The binder covered a mostly helical face of a Rap1a immunity protein domain-containing protein from Aestuariivirga. The face had a largely nonpolar middle, bordered by polar side chains and loops. All structures and binding effects described here were computed, and none was measured.

Target sequence: MIRTSRLLSAALFALAGLAPLPASAGTVTGQQLLSLCTANMWGKGHATEAAECMGYVIGVSDTFNCIESDHGFTWDSGRGVSQPAMVASVVQWLQNHPEALQFEAHRVVGAALQAAFPCK

Starting binder, a 90-residue minibinder: DDDDDDDDDDEELEDLKEALEEEIDKLAESASPSEQPLLVALKTSLNFIDSPDAMYDFLVQMLEHEENENKKNILRKIFRAFIRKLRANQ

This is the structural model for those sequences.
Amino acid sequence: MIRTSRLLSAALFALAGLAPLPASAGTVTGQQLLSLCTANMWGKGHATEAAECMGYVIGVSDTFNCIESDHGFTWDSGRGVSQPAMVASVVQWLQNHPEALQFEAHRVVGAALQAAFPCK
Amino acid sequence: DDDDDDDDDDEELEDLKEALEEEIDKLAESASPSEQPLLVALKTSLNFIDSPDAMYDFLVQMLEHEENENKKNILRKIFRAFIRKLRANQ
């Protein structure tokens, strides 16, 4: 009977765990994007945050390529880069550039994808 | 053909993810600060993988684009853990 309880997380709160979804029509920051993308490292139940992370990264990635830049960034969108690899590149880039946590998240995605998957 | 509602058809993928999370956590205990961002990113991206084939593609892409030899060694260890677990599930 107790064998199935390994996935029953005691409600160990994050009493600050009412993380607000970005509600503004404005700009998601790099910090907000990083928080969305890494939310489920703390366990299951973060499907909404994961979907928002993926949707944001994919949505921005569709706006630029090797022909049409976005804020001077390009990336090789035709190479068949998987969505998990795109997200990994964004997360790693933000972790390596803590000064960018205050930047607009779409610029972060641009820089991350250009760094990871450059045009050649 | 998968009903999706029961989770039991995903058991192989969940076992693969658990094995890789365990390897990532182990590697993080001794990784340098410059290697920690990679480990965070890998653990994060496991949530977006929906099949063993997608996991293979992800790890190969990460290896193909990594130029730092120490980070490549981390990726190789994780890839080995993936293959080991995949074979054990057969």
């Amino acid at each position: 009977m107790i064998r199935t309880s390994r996935l029953l997380s005691a409600a160990l709160f994050a009493l600050a765990g009412l993380a607000p979804l970005p509600a503004s029509a404005g700009t998601v920051t790099g910090q907000q994007l990083l928080s969305l993308c890494t939310a489920n490292m703390w366990g299951k139940g973060h499907a909404t945050e994961a979907a928002e992370c993926m949707g944001y990264v994919i949505g921005v990635s569709d706006t630029f390529n090797c022909i049409e830049s976005d804020h001077g960034f390009t990336w090789d969108s035709g190479r068949g880069v998987s969505q998990p690899a795109m997200v990994a590149s964004v997360v790693q880039w933000l972790q390596n550039h803590p000064e960018a946590l205050q930047f607009e998240a779409h610029r972060v995605v641009g820089a991350a994808l250009q760094a990871a998957f450059p045009c050649k | 053909d998968d009903d999706d509602d029961d989770d039991d058809d995903d058991e192989e993928l969940e076992d693969l993810k658990e094995a890789l999370e365990e390897e990532i956590d182990k590697l993080a205990e001794s990784a340098s600060p410059s290697e920690q961002p990679l480990l965070v990113a890998l653990k994060t991206s496991l949530n977006f993988i929906d099949s063993p084939d997608a996991m293979y593609d992800f790890l190969v892409q990460m290896l193909e684009h990594e130029e730092n030899e120490n980070k490549k060694n981390i990726l190789r260890k994780i890839f080995r853990a993936f293959i080991r677990k995949l074979r054990a599930n057969q």

The binder's second helix lay across the target, placing A41 against target A88, V91 and Q92, and F48 among target A50, C53, M54, P84 and V87. Its third helix set F58 against target P84, A85 and A88, and Q61 beside the target loop from G80 to S82. Each candidate was made from the best design so far, called the parent, and compared with it. All replacements were in the binder.

## Candidate 1: positions 43 and 57

With K43→R and D57→K, predicted binding was improved. K43 had only grazed target M41, whereas arginine hydrogen-bonded to that residue's backbone and lay against both M41 and W42. D57 had made no lasting contact, while the longer lysine reached target S82. Either gain could have helped, since both replacements arrived together. This candidate became the parent.

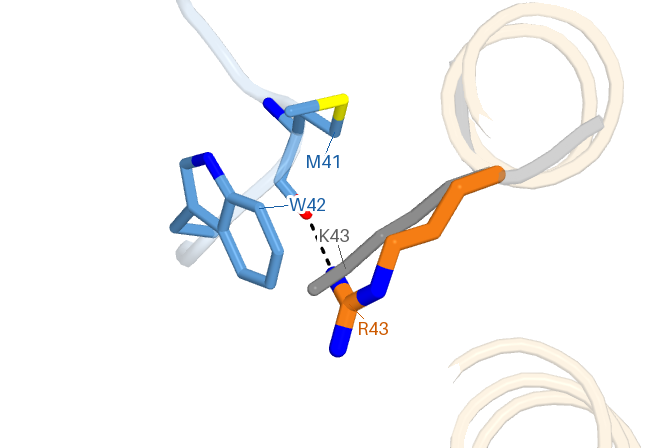
K43→R beside target M41 and W42, with the old side chain in gray, the new one in orange and target residues in blue. Each close-up shows one of several predicted models, with close polar atoms joined by dashes; the text counts only contacts that most of the models share.

## Candidate 2: positions 40 and 47

The candidate carrying V40→K and N47→P was predicted to bind worse. Valine had rested against target M41 and Q95, but lysine kept only Q95. Position 47 stayed marginal, with proline brushing target N40 where asparagine had brushed N40 and M41. Trading a compact nonpolar group for a flexible, charged one beside methionine was a plausible cost, though the pair did not isolate it. The parent was kept.

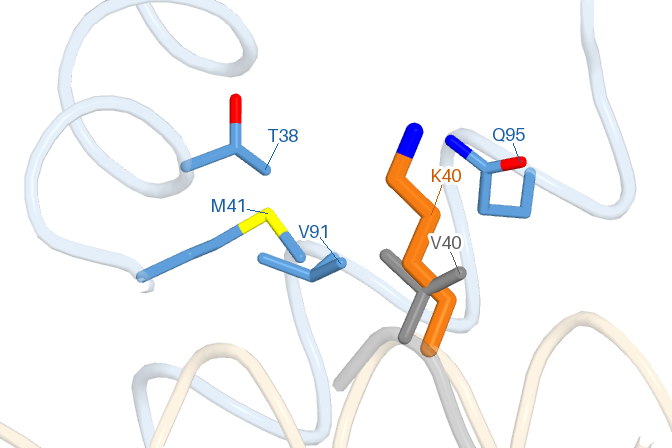
V40→K with target T38, M41, V91 and Q95.

## Candidate 3: positions 43 and 49

R43→M together with I49→M gave weaker predicted binding. Methionine at 43 still touched target M41, but its side chain could not donate arginine's hydrogen bond, and the contact with W42 disappeared. Position 49 met target P84 either way. Binder S45 also lost its packing against target P84 and its bond to the A88 backbone. Any of these losses may have mattered, and neither replacement was retained.

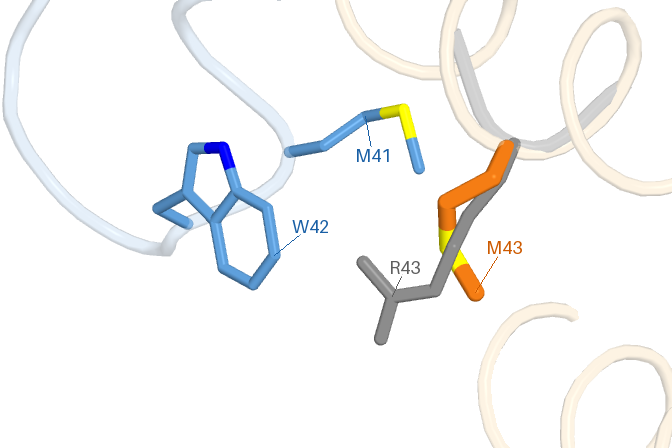
R43→M next to target M41 and W42.

## Candidate 4: positions 44 and 61

Predicted binding was stronger after T44→A and Q61→D. Threonine had touched target C37 and V91, while the smaller alanine sat against T38 and M41. Aspartate kept glutamine's hydrogen bonds to target S82, including its backbone, but gave up the bond to G80 and the packing against V81 and S82. Binder K57 also stopped leaning on S82.

The contacts alone did not explain the gain. Alanine favors helices, and a short carboxylate is a good partner for a serine hydroxyl and backbone NH, so either replacement might have contributed. Both were carried into the new parent.

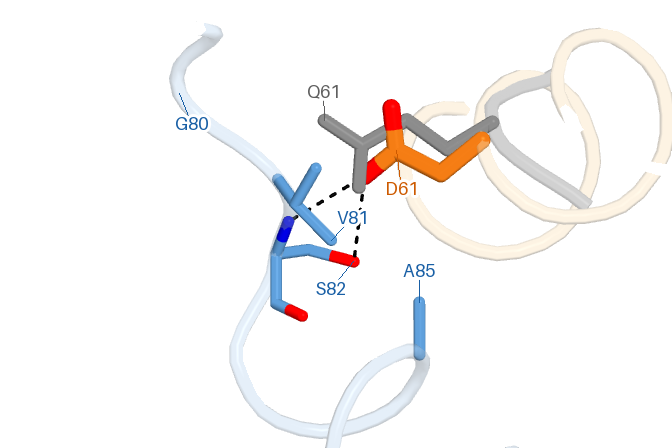
Q61→D with target G80, V81, S82 and A85.

## Candidate 5: positions 44 and 57

Combining A44→L with K57→S greatly reduced predicted binding. Leucine reached target C37 and V91 in place of T38 and M41. Serine lost the hydrogen bond that K57 made to the target G80 backbone in the parent. Along the second helix, binder A41, S45 and N47 lost contacts with target Q92, A88 and N40, respectively. That spread suggested that leucine's bulk had wedged the helix away, although losing lysine may also have hurt. The parent stood.

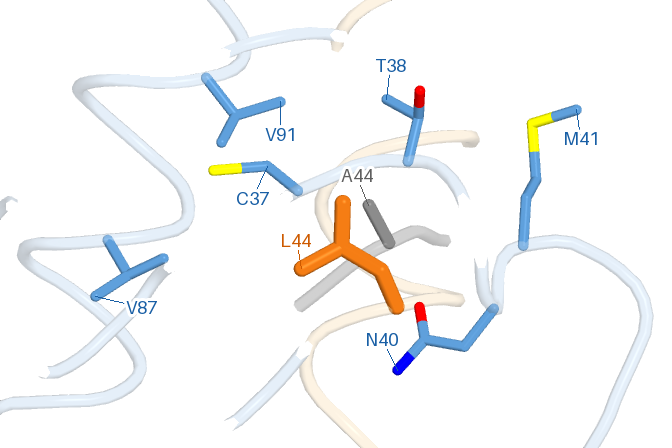
A44→L among target C37, T38, N40, M41, V87 and V91.

## Candidate 6: positions 37 and 71

With P37→T and K71→F, the design was predicted to bind far worse. In the parent, P37 had nestled against target Q92, Q95 and N96, and K71 had hydrogen-bonded to Q92. The candidate could not be placed reliably on the target, so its contacts were unknown. Threonine lacks proline's rigid ring and phenylalanine cannot make lysine's bond, which left two possible causes. Both replacements were dropped.

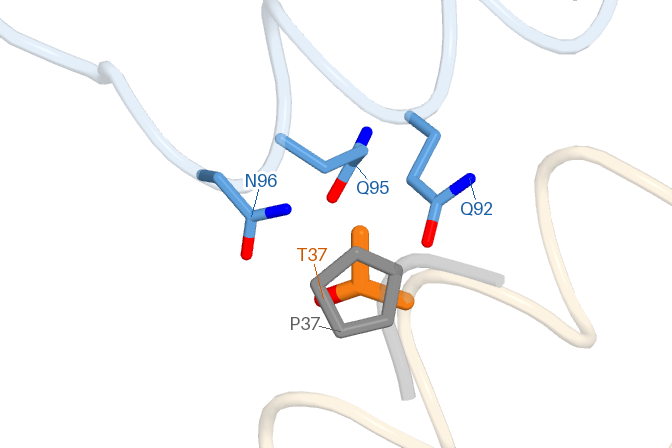
P37→T near target Q92, Q95 and N96, with the variant laid onto the parent's pose.

## Candidate 7: positions 37 and 38

P37→Q and L38→I made predicted binding weaker. Glutamine stayed against target Q95 and formed a hydrogen bond to N96, but lost proline's contact with Q92. Isoleucine touched Q92 as leucine had, while binder A44 slipped off target M41. The new bond was evidently not enough, perhaps because a flexible side chain fitted this exposed rim less well than proline. The parent was unchanged.

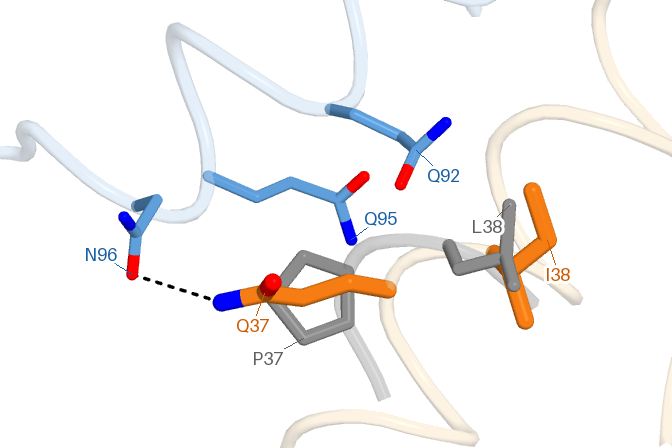
P37→Q and L38→I beside target Q92, Q95 and N96.

## Candidate 8: position 58

On its own, F58→Y sharply reduced predicted binding. Tyrosine still lay against target P84 and A85 but no longer touched A88, which binder S45 now packed against. The two rings differ only by a hydroxyl, so this snug, nonpolar site probably had neither room nor a bonding partner for it. Phenylalanine stayed.

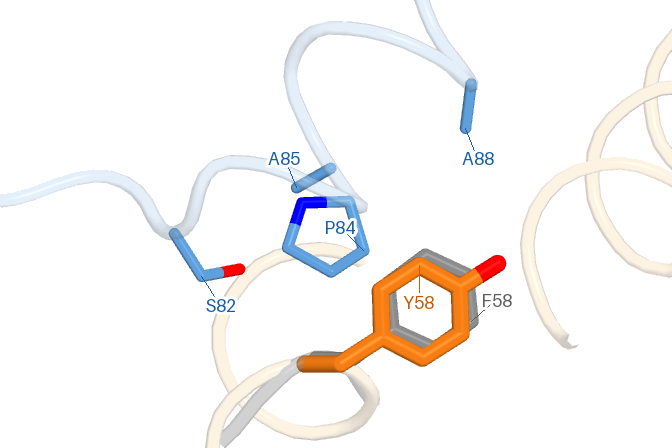
F58→Y with target S82, P84, A85 and A88.

## Candidate 9: positions 38 and 58

Predicted binding was much weaker with L38→I and F58→I. No dependable arrangement of the complex emerged to show what became of L38's contact with target Q92, or F58's with P84, A85 and A88. L38→I had already appeared in a milder setback, which cast suspicion on position 58. Isoleucine is nonpolar, but its short, branched shape may not have covered the same surface as a flat ring. Neither replacement was kept.

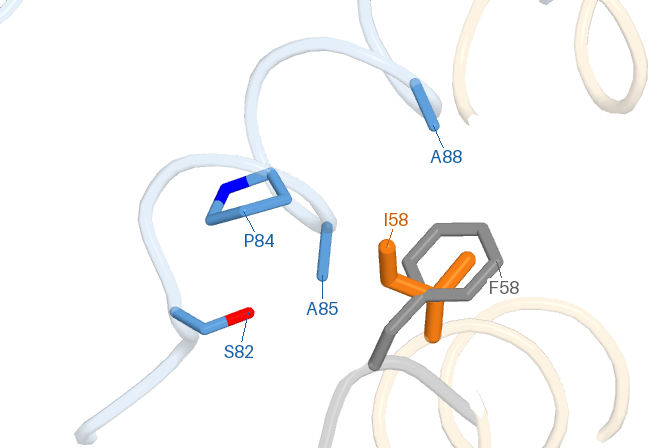
F58→I near target S82, P84, A85 and A88.

## Candidate 10: positions 41 and 61

The pairing of A41→M and D61→L was predicted to bind far worse. Its position on the target was too uncertain for contacts to be read. In the parent, A41 had fitted against target A88, V91 and Q92, where methionine might have been too large. Leucine's side chain also could not reproduce D61's hydrogen bonds to target S82. The two effects could not be separated, and the parent remained.

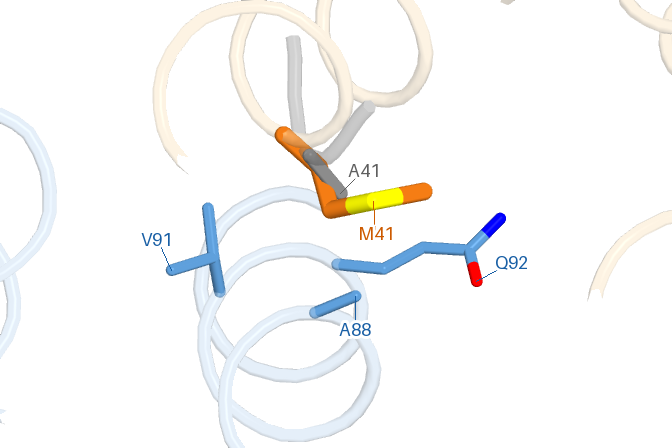
Binder A41→M near target A88, V91 and Q92.

## Candidate 11: position 71

K71→R left predicted binding about unchanged. Lysine had hydrogen-bonded to target Q92, whereas arginine kept the positive charge but only skimmed that residue. This bond at the edge of the interface therefore seemed to contribute little. Lysine was retained.

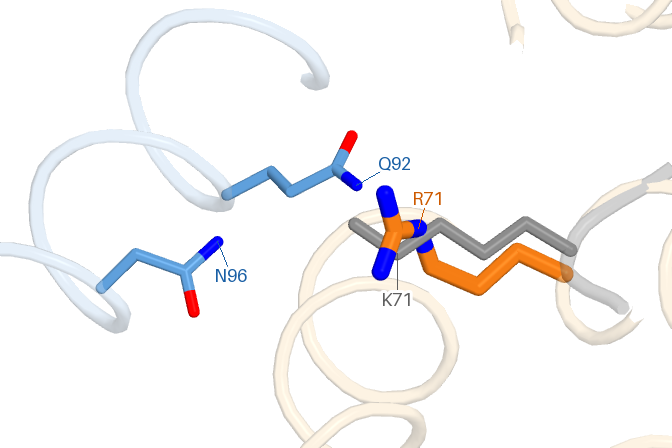
K71→R beside target Q92 and N96.

## Candidate 12: positions 43 and 58

After R43→Y and F58→N, predicted binding was greatly reduced. Tyrosine rested on target M41, as arginine had. Asparagine kept target P84 and bonded to the A85 backbone, but lost the ring's packing against A85 and A88. Binder A44 left target M41, and S45 lost its bonds to the P84 and A88 backbone, though H65 gained one to target R79. A small polar group was probably a poor substitute for phenylalanine, with tyrosine's share unknown. The candidate was set aside.

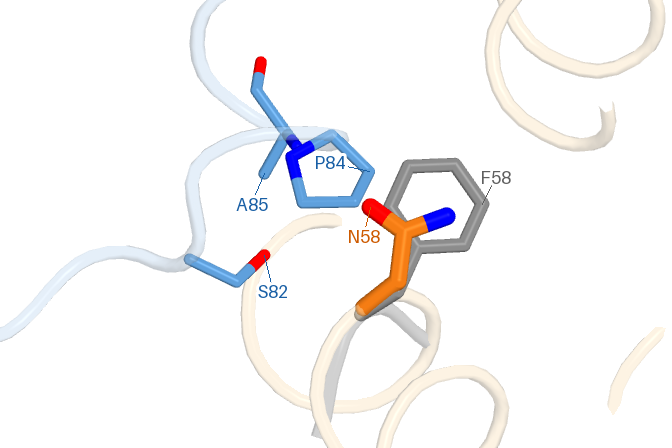
F58→N with target S82, P84 and A85, with the old binder laid onto the new pose.

## Candidate 13: positions 48 and 65

With F48→W and H65→F, predicted binding was essentially unchanged. Tryptophan kept all of phenylalanine's neighbors, reached target C37 and hydrogen-bonded to the A50 backbone. Phenylalanine at 65 kept histidine's contact with target F117 and added R79 and V81. Both sites appeared to accept a larger ring, but the extra contacts brought no clear benefit, and the parent was kept.

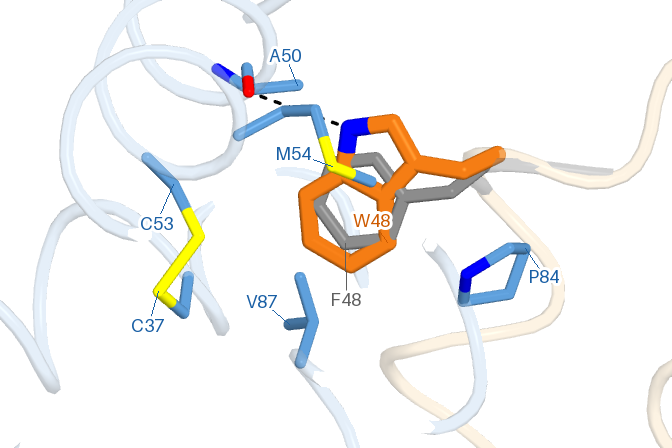
F48→W among target C37, A50, C53, M54, P84 and V87.

## Candidate 14: position 58

The single replacement F58→R was predicted to bind much worse. The model found no convincing way to seat this binder. Arginine would have brought a long, charged side chain to target P84, A85 and A88, whose side chains offer nothing to offset a charge. That mismatch was the likely cause, and F58 was retained.

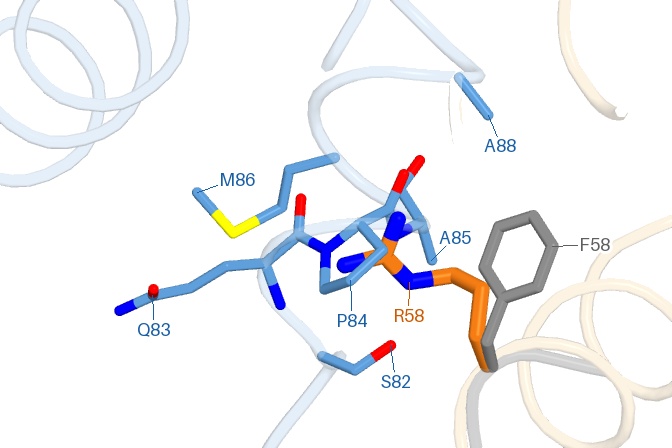
F58→R near target S82, Q83, P84, A85, M86 and A88, with the variant laid onto the parent's pose.

## Candidate 15: position 47

N47→P alone improved predicted binding. Proline lay against target N40, just as asparagine had, and the differences appeared nearby. Binder R43 gained contact with target W42 and A44 with V91, while V40 lost M41. Proline restricts the backbone, and near the end of the second helix it may have settled the local shape. The result also pointed to V40→K as the liability in candidate 2, although that had a different parent. This candidate became the parent.

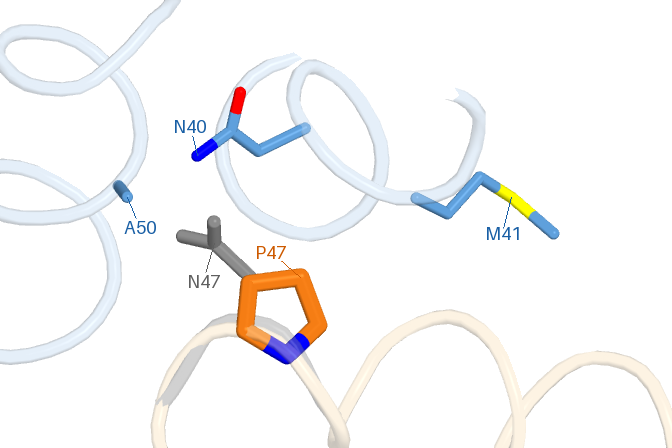
N47→P with target N40, M41 and A50.

## Candidate 16: positions 8 and 45

Predicted binding was about the same with D8→E and S45→G. Position 8 had no persistent contact in either form. Glycine lost serine's hydrogen bonds to the backbone of target P84 and A88, and only brushed P84. Binder D61 gained packing against target V81 and A85, while A44 lost target T38 and K71 its bond to Q92. These shifts may have balanced out. The parent stayed.

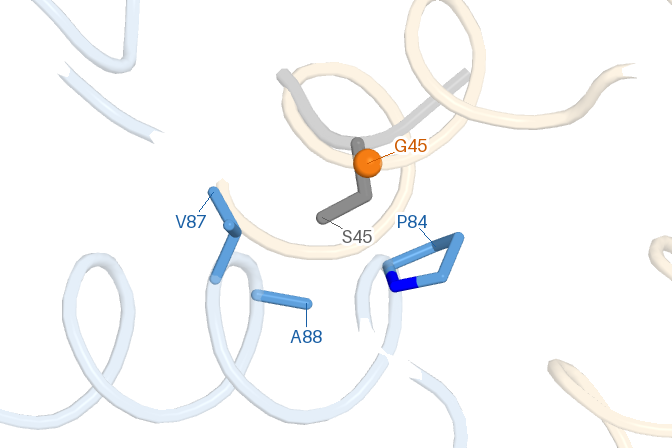
S45→G beside target P84, V87 and A88.

## Candidate 17: positions 3 and 48

D3→E and F48→Y also left predicted binding largely unchanged. Neither acid at position 3 engaged the target. Tyrosine bonded to the target A50 backbone and kept the rest of the pocket except C53, while binder V40 regained target M41. Here the hydroxyl found a partner, which may explain why it was tolerated at 48 but not at 58. Neither replacement was adopted.

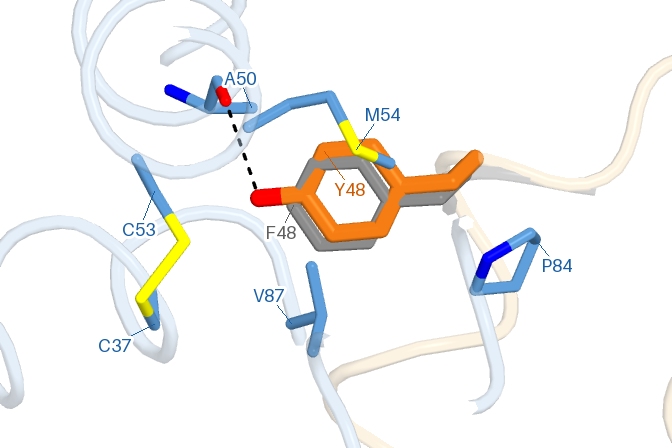
F48→Y among target C37, A50, C53, M54, P84 and V87.

## Candidate 18: position 45

With S45→G alone, predicted binding was again nearly unchanged. Serine's bonds to target P84 and A88 gave way to a faint contact with P84. Binder D61 picked up target A85, while A44 lost target T38 and K71 its bond to Q92. Serine's hydrogen bonds thus appeared dispensable, at least with a tiny residue in its place. The parent was kept.

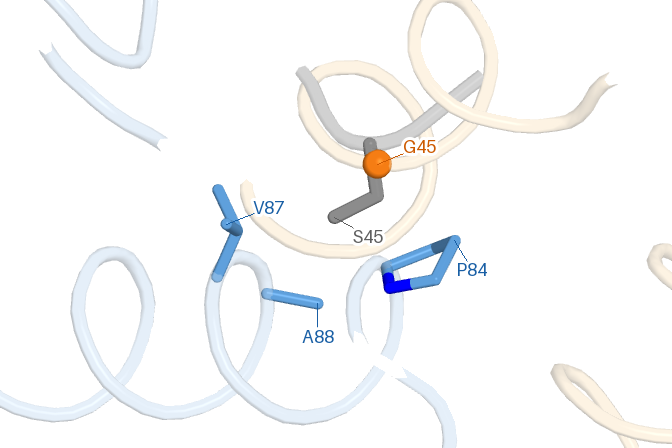
S45→G with target P84, V87 and A88.

## The resulting design

The best design was candidate 15, carrying K43→R, T44→A, N47→P, D57→K and Q61→D. It was predicted to bind far better than the starting binder, and its interface was modelled with confidence.

Final sequence: DDDDDDDDDDEELEDLKEALEEEIDKLAESASPSEQPLLVALRASLPFIDSPDAMYKFLVDMLEHEENENKKNILRKIFRAFIRKLRANQ

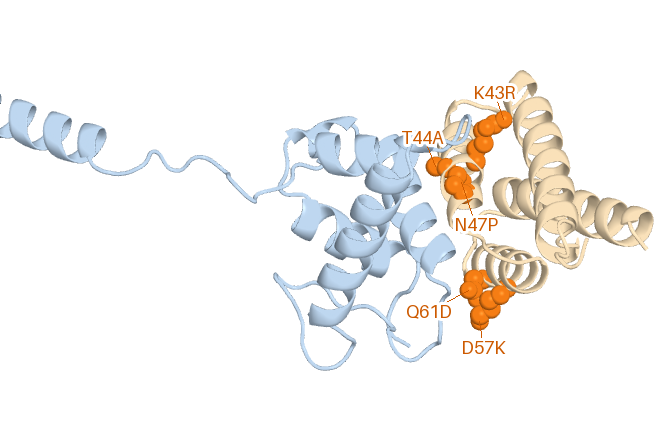
The whole final complex, with the target in pale blue, the binder in pale orange and side chains that differ from the start as orange spheres.

## What the target wanted

The predictions most clearly favored phenylalanine at binder position 58, against target P84, A85 and A88. Tyrosine and arginine each caused a large predicted loss alone, as did isoleucine and asparagine within pairs. Position 48, in the pocket around target A50, M54 and V87, was more accommodating and accepted phenylalanine, tyrosine or tryptophan.

Along the second helix, the predictions favored alanine at binder positions 41 and 44, serine or glycine at 45, and proline at 47. They also leaned toward proline at 37 and valine at 40. Around the edges, they favored polar groups able to reach the target's loops: binder R43 at target M41, K57 at G80 and D61 at S82. Apart from 45 and 47, these preferences came from paired replacements and were less certain.

The changes to avoid were bulk where the second helix lay close to the target, charge at 40, and polar groups at 58. Extra contacts or hydrogen bonds did not by themselves make predicted binding stronger.